# Side-chain swaps in a minibinder against an *Escherichia coli* ProQ/FINO family protein

The target is a ProQ/FINO family protein from *Escherichia coli*.

Target sequence: MTPTEKEQNKKETRALLEGFWPAAFNFDNPQPLKIGITEELVADAKKRGLLFPYEVIKAAVALYTSRKKYYRALSNGRERIDLEGKPTGKPKENERIWAKILLRKKIKQEKREARERAIIQEQDD

Starting binder sequence: NNLSPNELIEALWRKLSEILAEKIKSSPNGEEVAKLYMRYVKETVAEVLGAGGDKKKAKKIAERLYKKYAKELLEKLKQ

Folding the sequences together gives this model.
Amino acid sequence: MTPTEKEQNKKETRALLEGFWPAAFNFDNPQPLKIGITEELVADAKKRGLLFPYEVIKAAVALYTSRKKYYRALSNGRERIDLEGKPTGKPKENERIWAKILLRKKIKQEKREARERAIIQEQDD
Amino acid sequence: NNLSPNELIEALWRKLSEILAEKIKSSPNGEEVAKLYMRYVKETVAEVLGAGGDKKKAKKIAERLYKKYAKELLEKLKQ
Repeated sequence: MTPTEKEQNKKETRALLEGFWPAAFNFDNPQPLKIGITEELVADAKKRGLLFPYEVIKAAVALYTSRKKYYRALSNGRERIDLEGKPTGKPKENERIWAKILLRKKIKQEKREARERAIIQEQDD
Repeated sequence: NNLSPNELIEALWRKLSEILAEKIKSSPNGEEVAKLYMRYVKETVAEVLGAGGDKKKAKKIAERLYKKYAKELLEKLKQ
């Protein structure tokens, strides 16, 4: 997926999640989600009469939860919320530790990718 | 009642899904139509978000895209 396609996919995913479940999703200021939220979202879409496949919702949630801002919220131990925004418990200590590790890995990856883009841009000059 | 733009999108697309559900099961291209349905919903909500909070503009966009995409989906089922 090209950088342009990734950005478009992120915009569409944000619109989908914040548009249909605004109480649970806030891309700019995320809160950890209830364990099992994907299955609840699928059931909710079905109840509302929407043809949203499981794999589409799963991929959308995966995009949301793999972001630096999400890992940061999880590592800070913010309360998990359900699809209505209601608190469902705090992350466990081991989950916070893993989120810190994943956050560091994501930061490293993004710095490496930014360096690679800068090298390519210098070659095109 | 005074629906928000996102409530309007949901109402329109739920109505369409009721029409499509049985036809998708019986149509040889039903899987393709179901994928397009989801793609068109995502495009619609993204365009409506781009209206920047202008409720009238957002609703007009939602209705225009619904009419366009619903027609395309129903035509695909005939193929």

Every structure and every effect on binding described here comes from computation rather than experiment.

## E43K

The first mutant reverses the charge of binder Glu43, which sits on helix 2 near the similarly negative Glu12 of the target. Modeling suggests that, upon E43K, the binder gains affinity, and this mutant becomes the current lead. Lys43 makes only marginal contact with Glu12, so the benefit probably comes from relieving repulsion more than from forming a close ion pair.

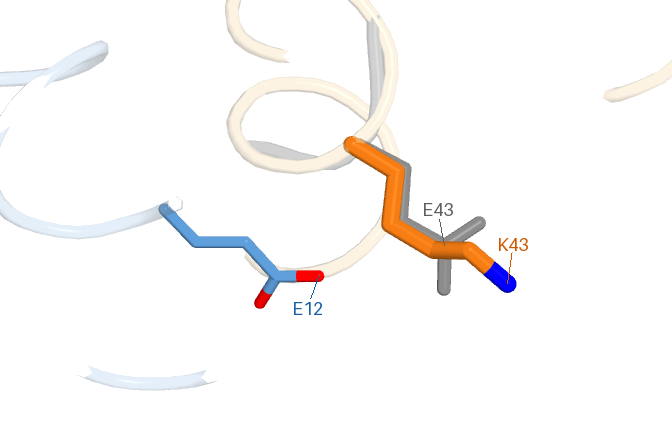
The E43K swap beside target Glu12, with the old side chain in gray, the new one in orange and target residues in blue. Dashes in these pictures mark polar contacts in a single prediction; only those that persist from model to model count as bonds in the text.

## W13M

W13M replaces a tryptophan on binder helix 1 that only grazes target Leu50. The variant is predicted to perform worse than the current lead and is set aside. Met13 brushes target Phe20 and Leu50. Binder Arg14 trades its packing against target Arg48 for a hydrogen bond to that residue's backbone, while binder Glu10 and Ala46 lose their packing against target Leu50 and Glu12, respectively. The bulky indole may therefore help position other interface residues.

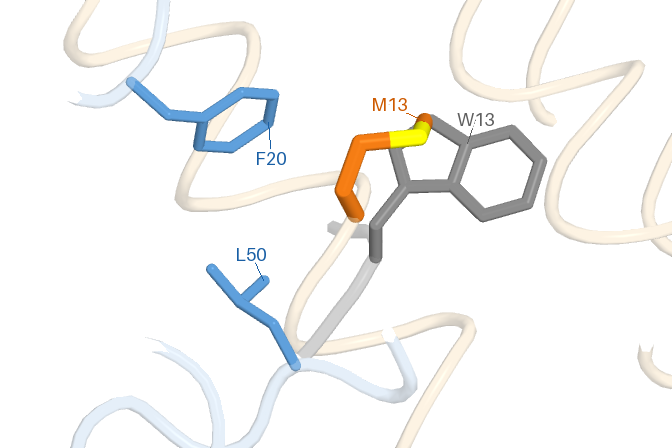
The W13M swap with target Phe20 and Leu50.

## R14Y

Binder Arg14, on helix 1, lies against target Arg48 and Gly49, where a helix gives way to a loop. Under R14Y, the computed affinity moves sharply downward, and arginine stays. The mutant cannot be placed reliably on the target, so no new contacts can be described. A rigid aromatic ring may be unable to follow this surface as the flexible arginine does.

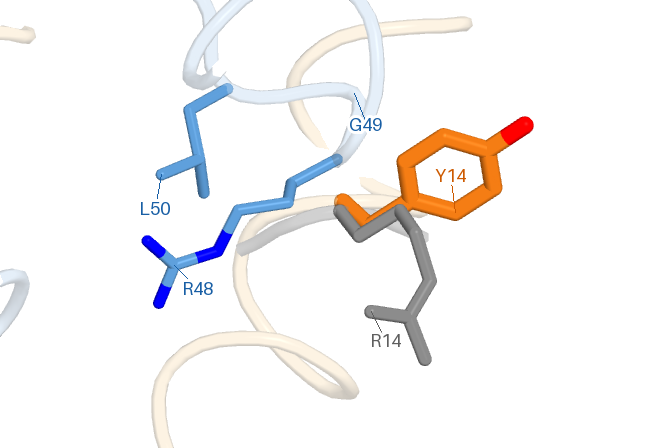
The R14Y swap with target Arg48, Gly49 and Leu50.

## R14W and K42Q

This mutant puts tryptophan in place of the same arginine, and glutamine in place of Lys42, which rests on target Glu12 and Leu16 from binder helix 2. The pair is expected to render the binder far less potent at binding than the current lead, and neither swap is kept. No dependable complex emerges. The tyrosine result makes the ring at position 14 a plausible cause, but the two effects cannot be separated.

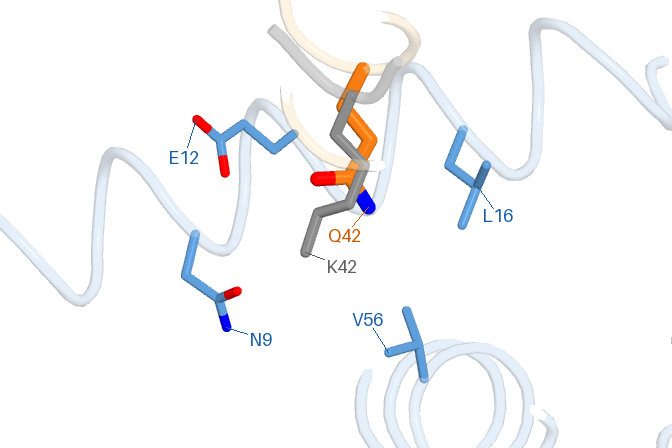
The K42Q swap with target Asn9, Glu12, Leu16 and Val56.

## E10W

Glu10, on binder helix 1, forms a salt bridge with target Arg48 and lies against target Phe20 and Leu50. When E10W is evaluated for its effect on binding, the prediction is strongly unfavorable, so glutamate remains. The mutant's binding geometry is uncertain. Tryptophan cannot replace the charge pairing, and its bulk may fit poorly despite the hydrophobic neighbors.

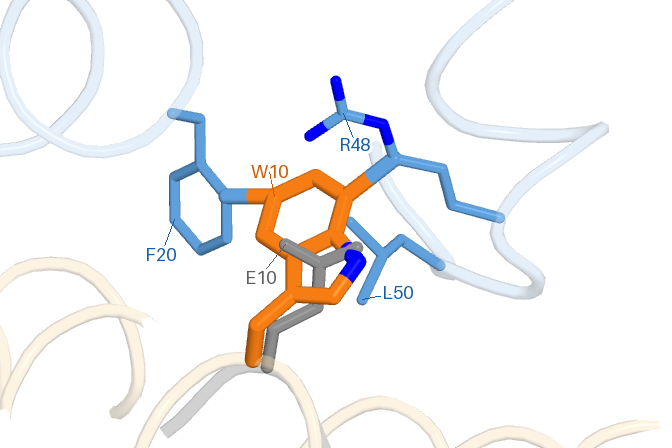
The E10W swap with target Phe20, Arg48 and Leu50.

## R14E

R14E reverses the charge of the binder arginine that meets target Arg48 and Gly49. After this swap, the binder shows a large predicted loss in affinity, leaving the current lead unchanged. An acid near Arg48 might seem complementary, yet the model finds no convincing arrangement. Since tyrosine and glutamate both fare badly, as does the tryptophan-bearing mutant, the site seems to depend on arginine's particular reach and guanidinium group.

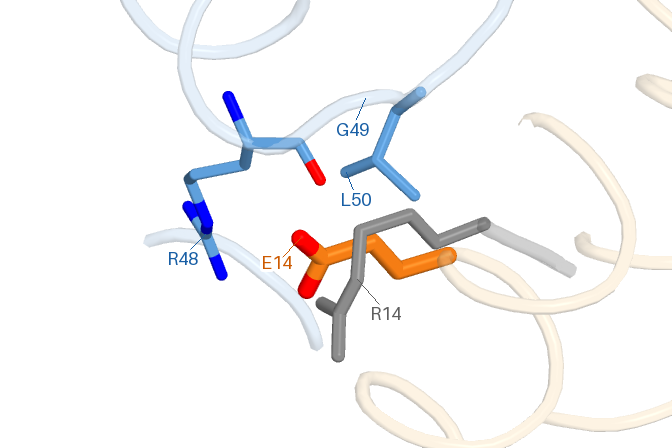
The R14E swap with target Arg48, Gly49 and Leu50.

## V45W

V45W enlarges a residue on binder helix 2 that nestles against target Ala15 and Phe20. Modeling suggests that the binder loses much of its affinity, and the swap is dropped. No trustworthy bound structure is available, but the likely difficulty is steric: an indole in a space suited to valine could hold the binder and target helices apart.

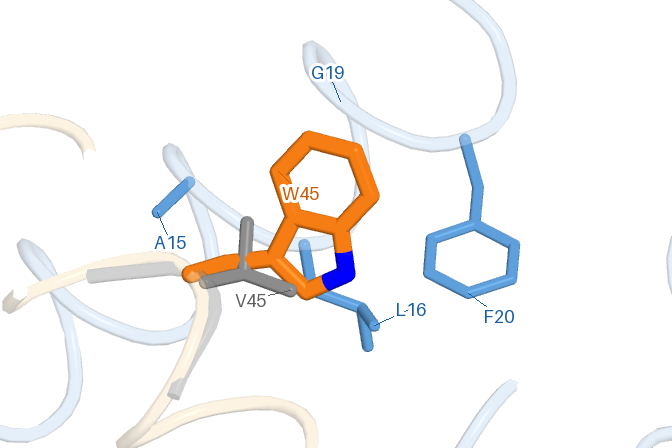
The V45W swap with target Ala15, Leu16, Gly19 and Phe20.

## L49K

One turn farther along helix 2, binder Leu49 makes only glancing contact with target Ala15. The L49K variant is predicted to perform better than the current lead and takes its place, with E43K retained. Lys49 forms a salt bridge with target Glu18 and lies along target Arg14 and Ala15. Elsewhere, the binder's own Arg14 gains a hydrogen bond to the backbone of target Arg48, and binder Val45 reaches target Leu16. The ion pair and added packing apparently outweigh the nearby positive charge of target Arg14.

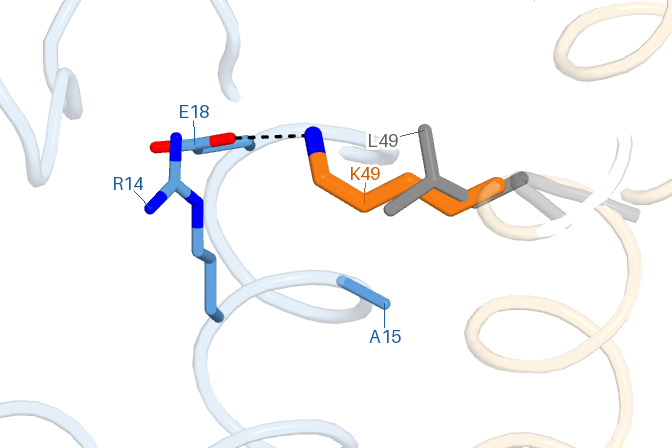
The L49K swap with target Arg14, Ala15 and Glu18.

## M38R

Met38, on binder helix 2, occupies a hydrophobic patch formed by target Leu16, Phe52, Pro53 and Val56. Under M38R, the modeled affinity falls steeply, and the mutant is discarded. Arg38 keeps its contacts with the patch except for Leu16, but the binder shifts. Binder Tyr37 and Glu10 lose their packing against target Phe52 and Leu50, respectively, and the hydrogen bond from binder Arg14 disappears. The cost of burying a charge among nonpolar groups probably drives this wider disturbance.

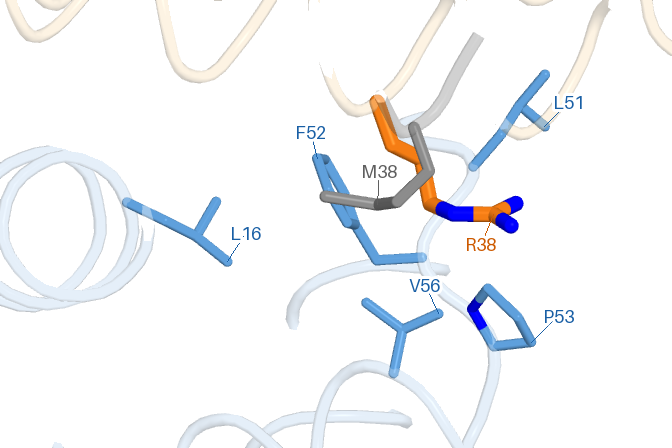
The M38R swap with target Leu16, Leu51, Phe52, Pro53 and Val56.

## I24T

I24T places a smaller, polar side chain on binder helix 1, where Ile24 just reaches target Leu51. The swap is expected to make the binder much less potent at binding than the current lead and is not adopted. The mutant has no well-defined placement, and so faint an original contact does not explain the size of the effect. Isoleucine may instead support the packing of the binder's own helices.

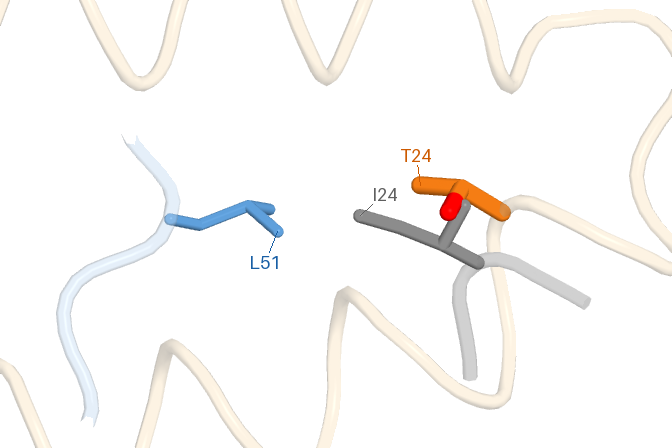
The I24T swap with target Leu51.

## I9F and V45W

Here I9F accompanies V45W. Binder Ile9, on helix 1, skims target Phe20, while binder Val45 now contacts target Ala15, Leu16 and Phe20. The computed verdict on binding is strongly unfavorable, and both swaps are left behind. The complex cannot be modeled with confidence. V45W alone already carries a large penalty in an earlier background, so this result says little about phenylalanine at position 9.

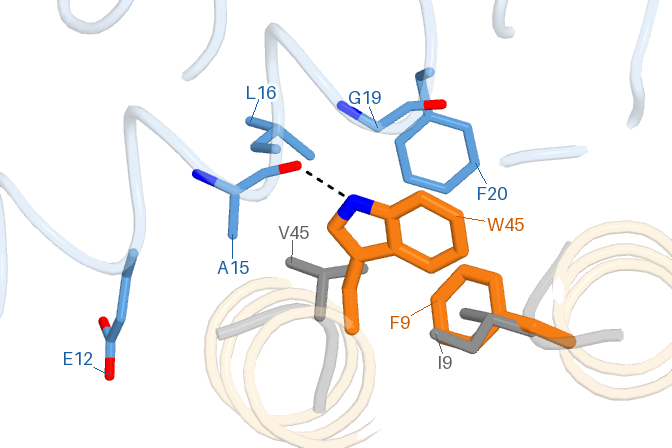
The V45W and I9F swaps with target Glu12, Ala15, Leu16, Gly19 and Phe20.

## A46K

Ala46, on binder helix 2, sits against target Glu12. After A46K, the binder is predicted to show a loss in affinity relative to the current lead, so alanine is retained. Lys46 does not pair with Glu12; it hydrogen-bonds to target Gln8 and leans on target Lys11. These contacts may be too little compensation for restraining a long side chain and giving up the close fit of alanine.

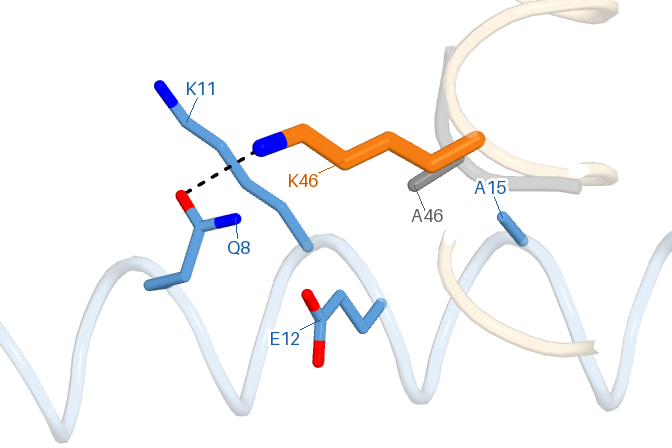
The A46K swap with target Gln8, Lys11, Glu12 and Ala15.

## V45I

V45I adds a single carbon to the binder valine that faces target Ala15, Leu16 and Phe20. Modeling suggests a large loss of affinity, and valine again stays. Ile45 touches the same residues, so the contacts alone offer no explanation. Taken with V45W, the result points to a tight space that tolerates little extra volume.

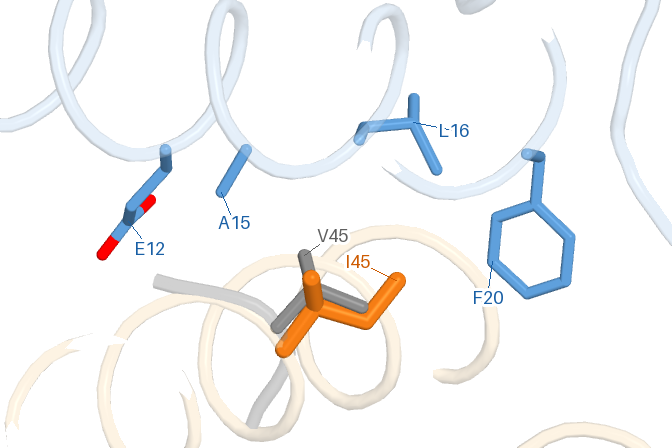
The V45I swap with target Glu12, Ala15, Leu16 and Phe20.

## A21W and M38I

This mutant combines A21W, where binder helix 1 scarcely meets target Leu51, with M38I, over the patch of target Leu16, Phe52, Pro53 and Val56. The variant is predicted to outperform the current lead, and both swaps are carried forward. Trp21 settles against Leu51, while Ile38 keeps Phe52, Pro53 and Val56 but lets go of Leu16. Binder Arg14 loses its hydrogen bond to the backbone of target Arg48. Fuller coverage of Leu51 and a side chain at 38 that, unlike arginine, remains nonpolar could account for the result, although neither swap can be credited alone.

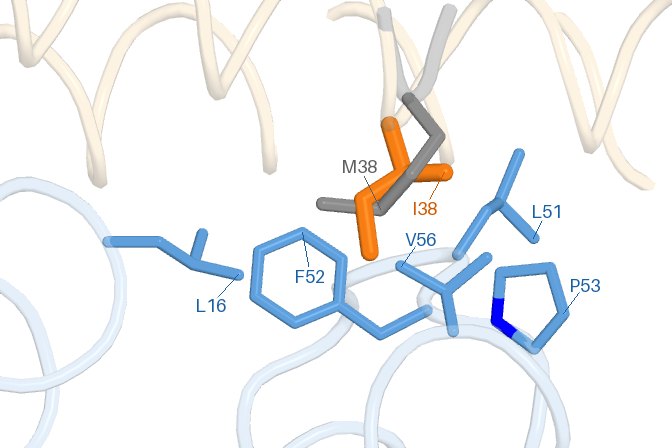
The M38I swap with target Leu16, Leu51, Phe52, Pro53 and Val56.

## K42G

K42G removes the binder side chain that lies across target Glu12 and Leu16. Under this swap, the computed affinity moves upward, and the mutant becomes the current lead. Gly42 has only light contact with target Glu12, Ala15 and Leu16, but binder Val41 now packs against Leu16, and binder Lys43 forms a salt bridge with Glu12. In exchange, binder Val45 loses its packing with target Leu16 and Phe20, as does binder Ala46 with Glu12. Glycine usually destabilizes a helix, but here the freed space may let its immediate neighbors engage the target more closely.

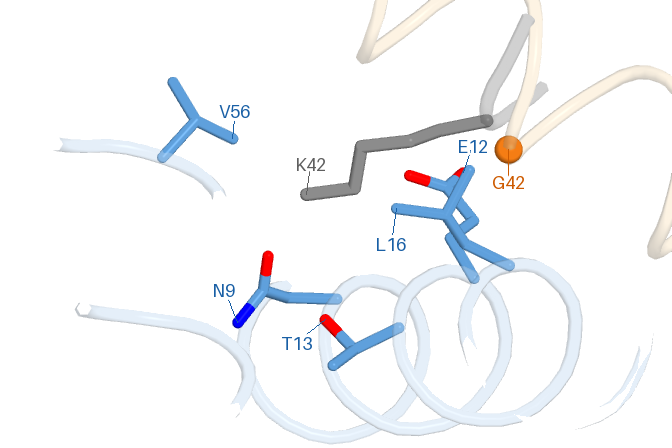
The K42G swap with target Asn9, Glu12, Thr13, Leu16 and Val56.

## Y37H

Tyr37, on binder helix 2, rests against Leu51 and Phe52 of the target loop. For Y37H, the predicted effect on binding is strongly unfavorable, and the current lead stands. His37 still contacts Leu51 and hydrogen-bonds to its backbone, but no longer packs against Phe52. Binder Arg39 gains a salt bridge with target Glu12, while binder Ser17 loses its hydrogen bond to the backbone of target Gly49. The new polar interactions seem unable to replace that bond and the larger ring's hydrophobic contact.

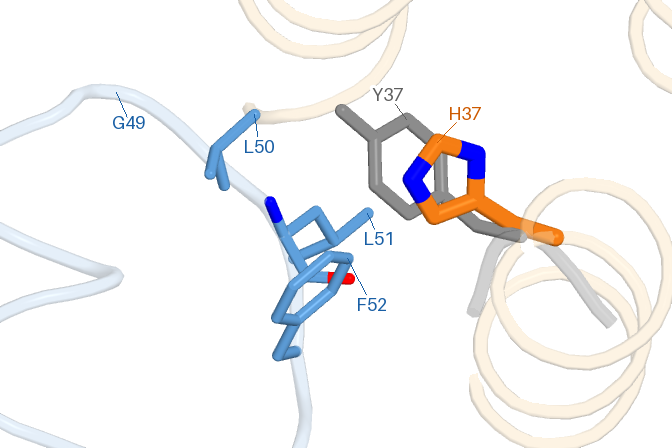
The Y37H swap with target Gly49, Leu50, Leu51 and Phe52.

## A21W, M38I, K42G, E43K and L49K together

The best design of the series carries these five swaps and is predicted to bind far better than the starting binder, with a confidently modeled interface.

Final binder sequence: NNLSPNELIEALWRKLSEILWEKIKSSPNGEEVAKLYIRYVGKTVAEVKGAGGDKKKAKKIAERLYKKYAKELLEKLKQ

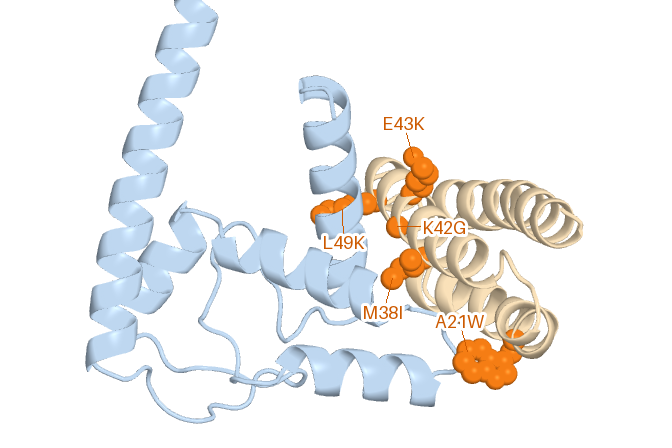
The whole final complex, with the target in pale blue, the binder in pale orange and the side chains that differ from the start as orange spheres.

The predictions favor a binder that covers the target's hydrophobic loop and neighboring helices with nonpolar and aromatic side chains. Binder Trp21, Ile24 and Tyr37 gather around target Leu51, and binder Tyr37, Ile38 and Val41 meet target Phe52. In the final model, Ile38 also contacts target Leu16, Pro53 and Val56, while Val41 reaches target Leu16 and Phe20.

Around this core, they favor specific polar partners. On binder helix 1, Glu10 pairs with target Arg48, Arg14 lies over target Arg48 and Gly49, and Ser17 hydrogen-bonds to the Gly49 backbone. On helix 2, lysines at 43 and 49 complement target Glu12 and Glu18, and small residues do best against the target helix: glycine at 42, valine at 45 and alanine at 46.

The predictions disfavor extra bulk at binder position 45, lysine at 46, a buried charge at 38, an acid at 43 and smaller polar residues at 24 or 37. They also argue for keeping binder Glu10 and Arg14, and for caution with Trp13, which appears to matter despite having little direct contact with the target.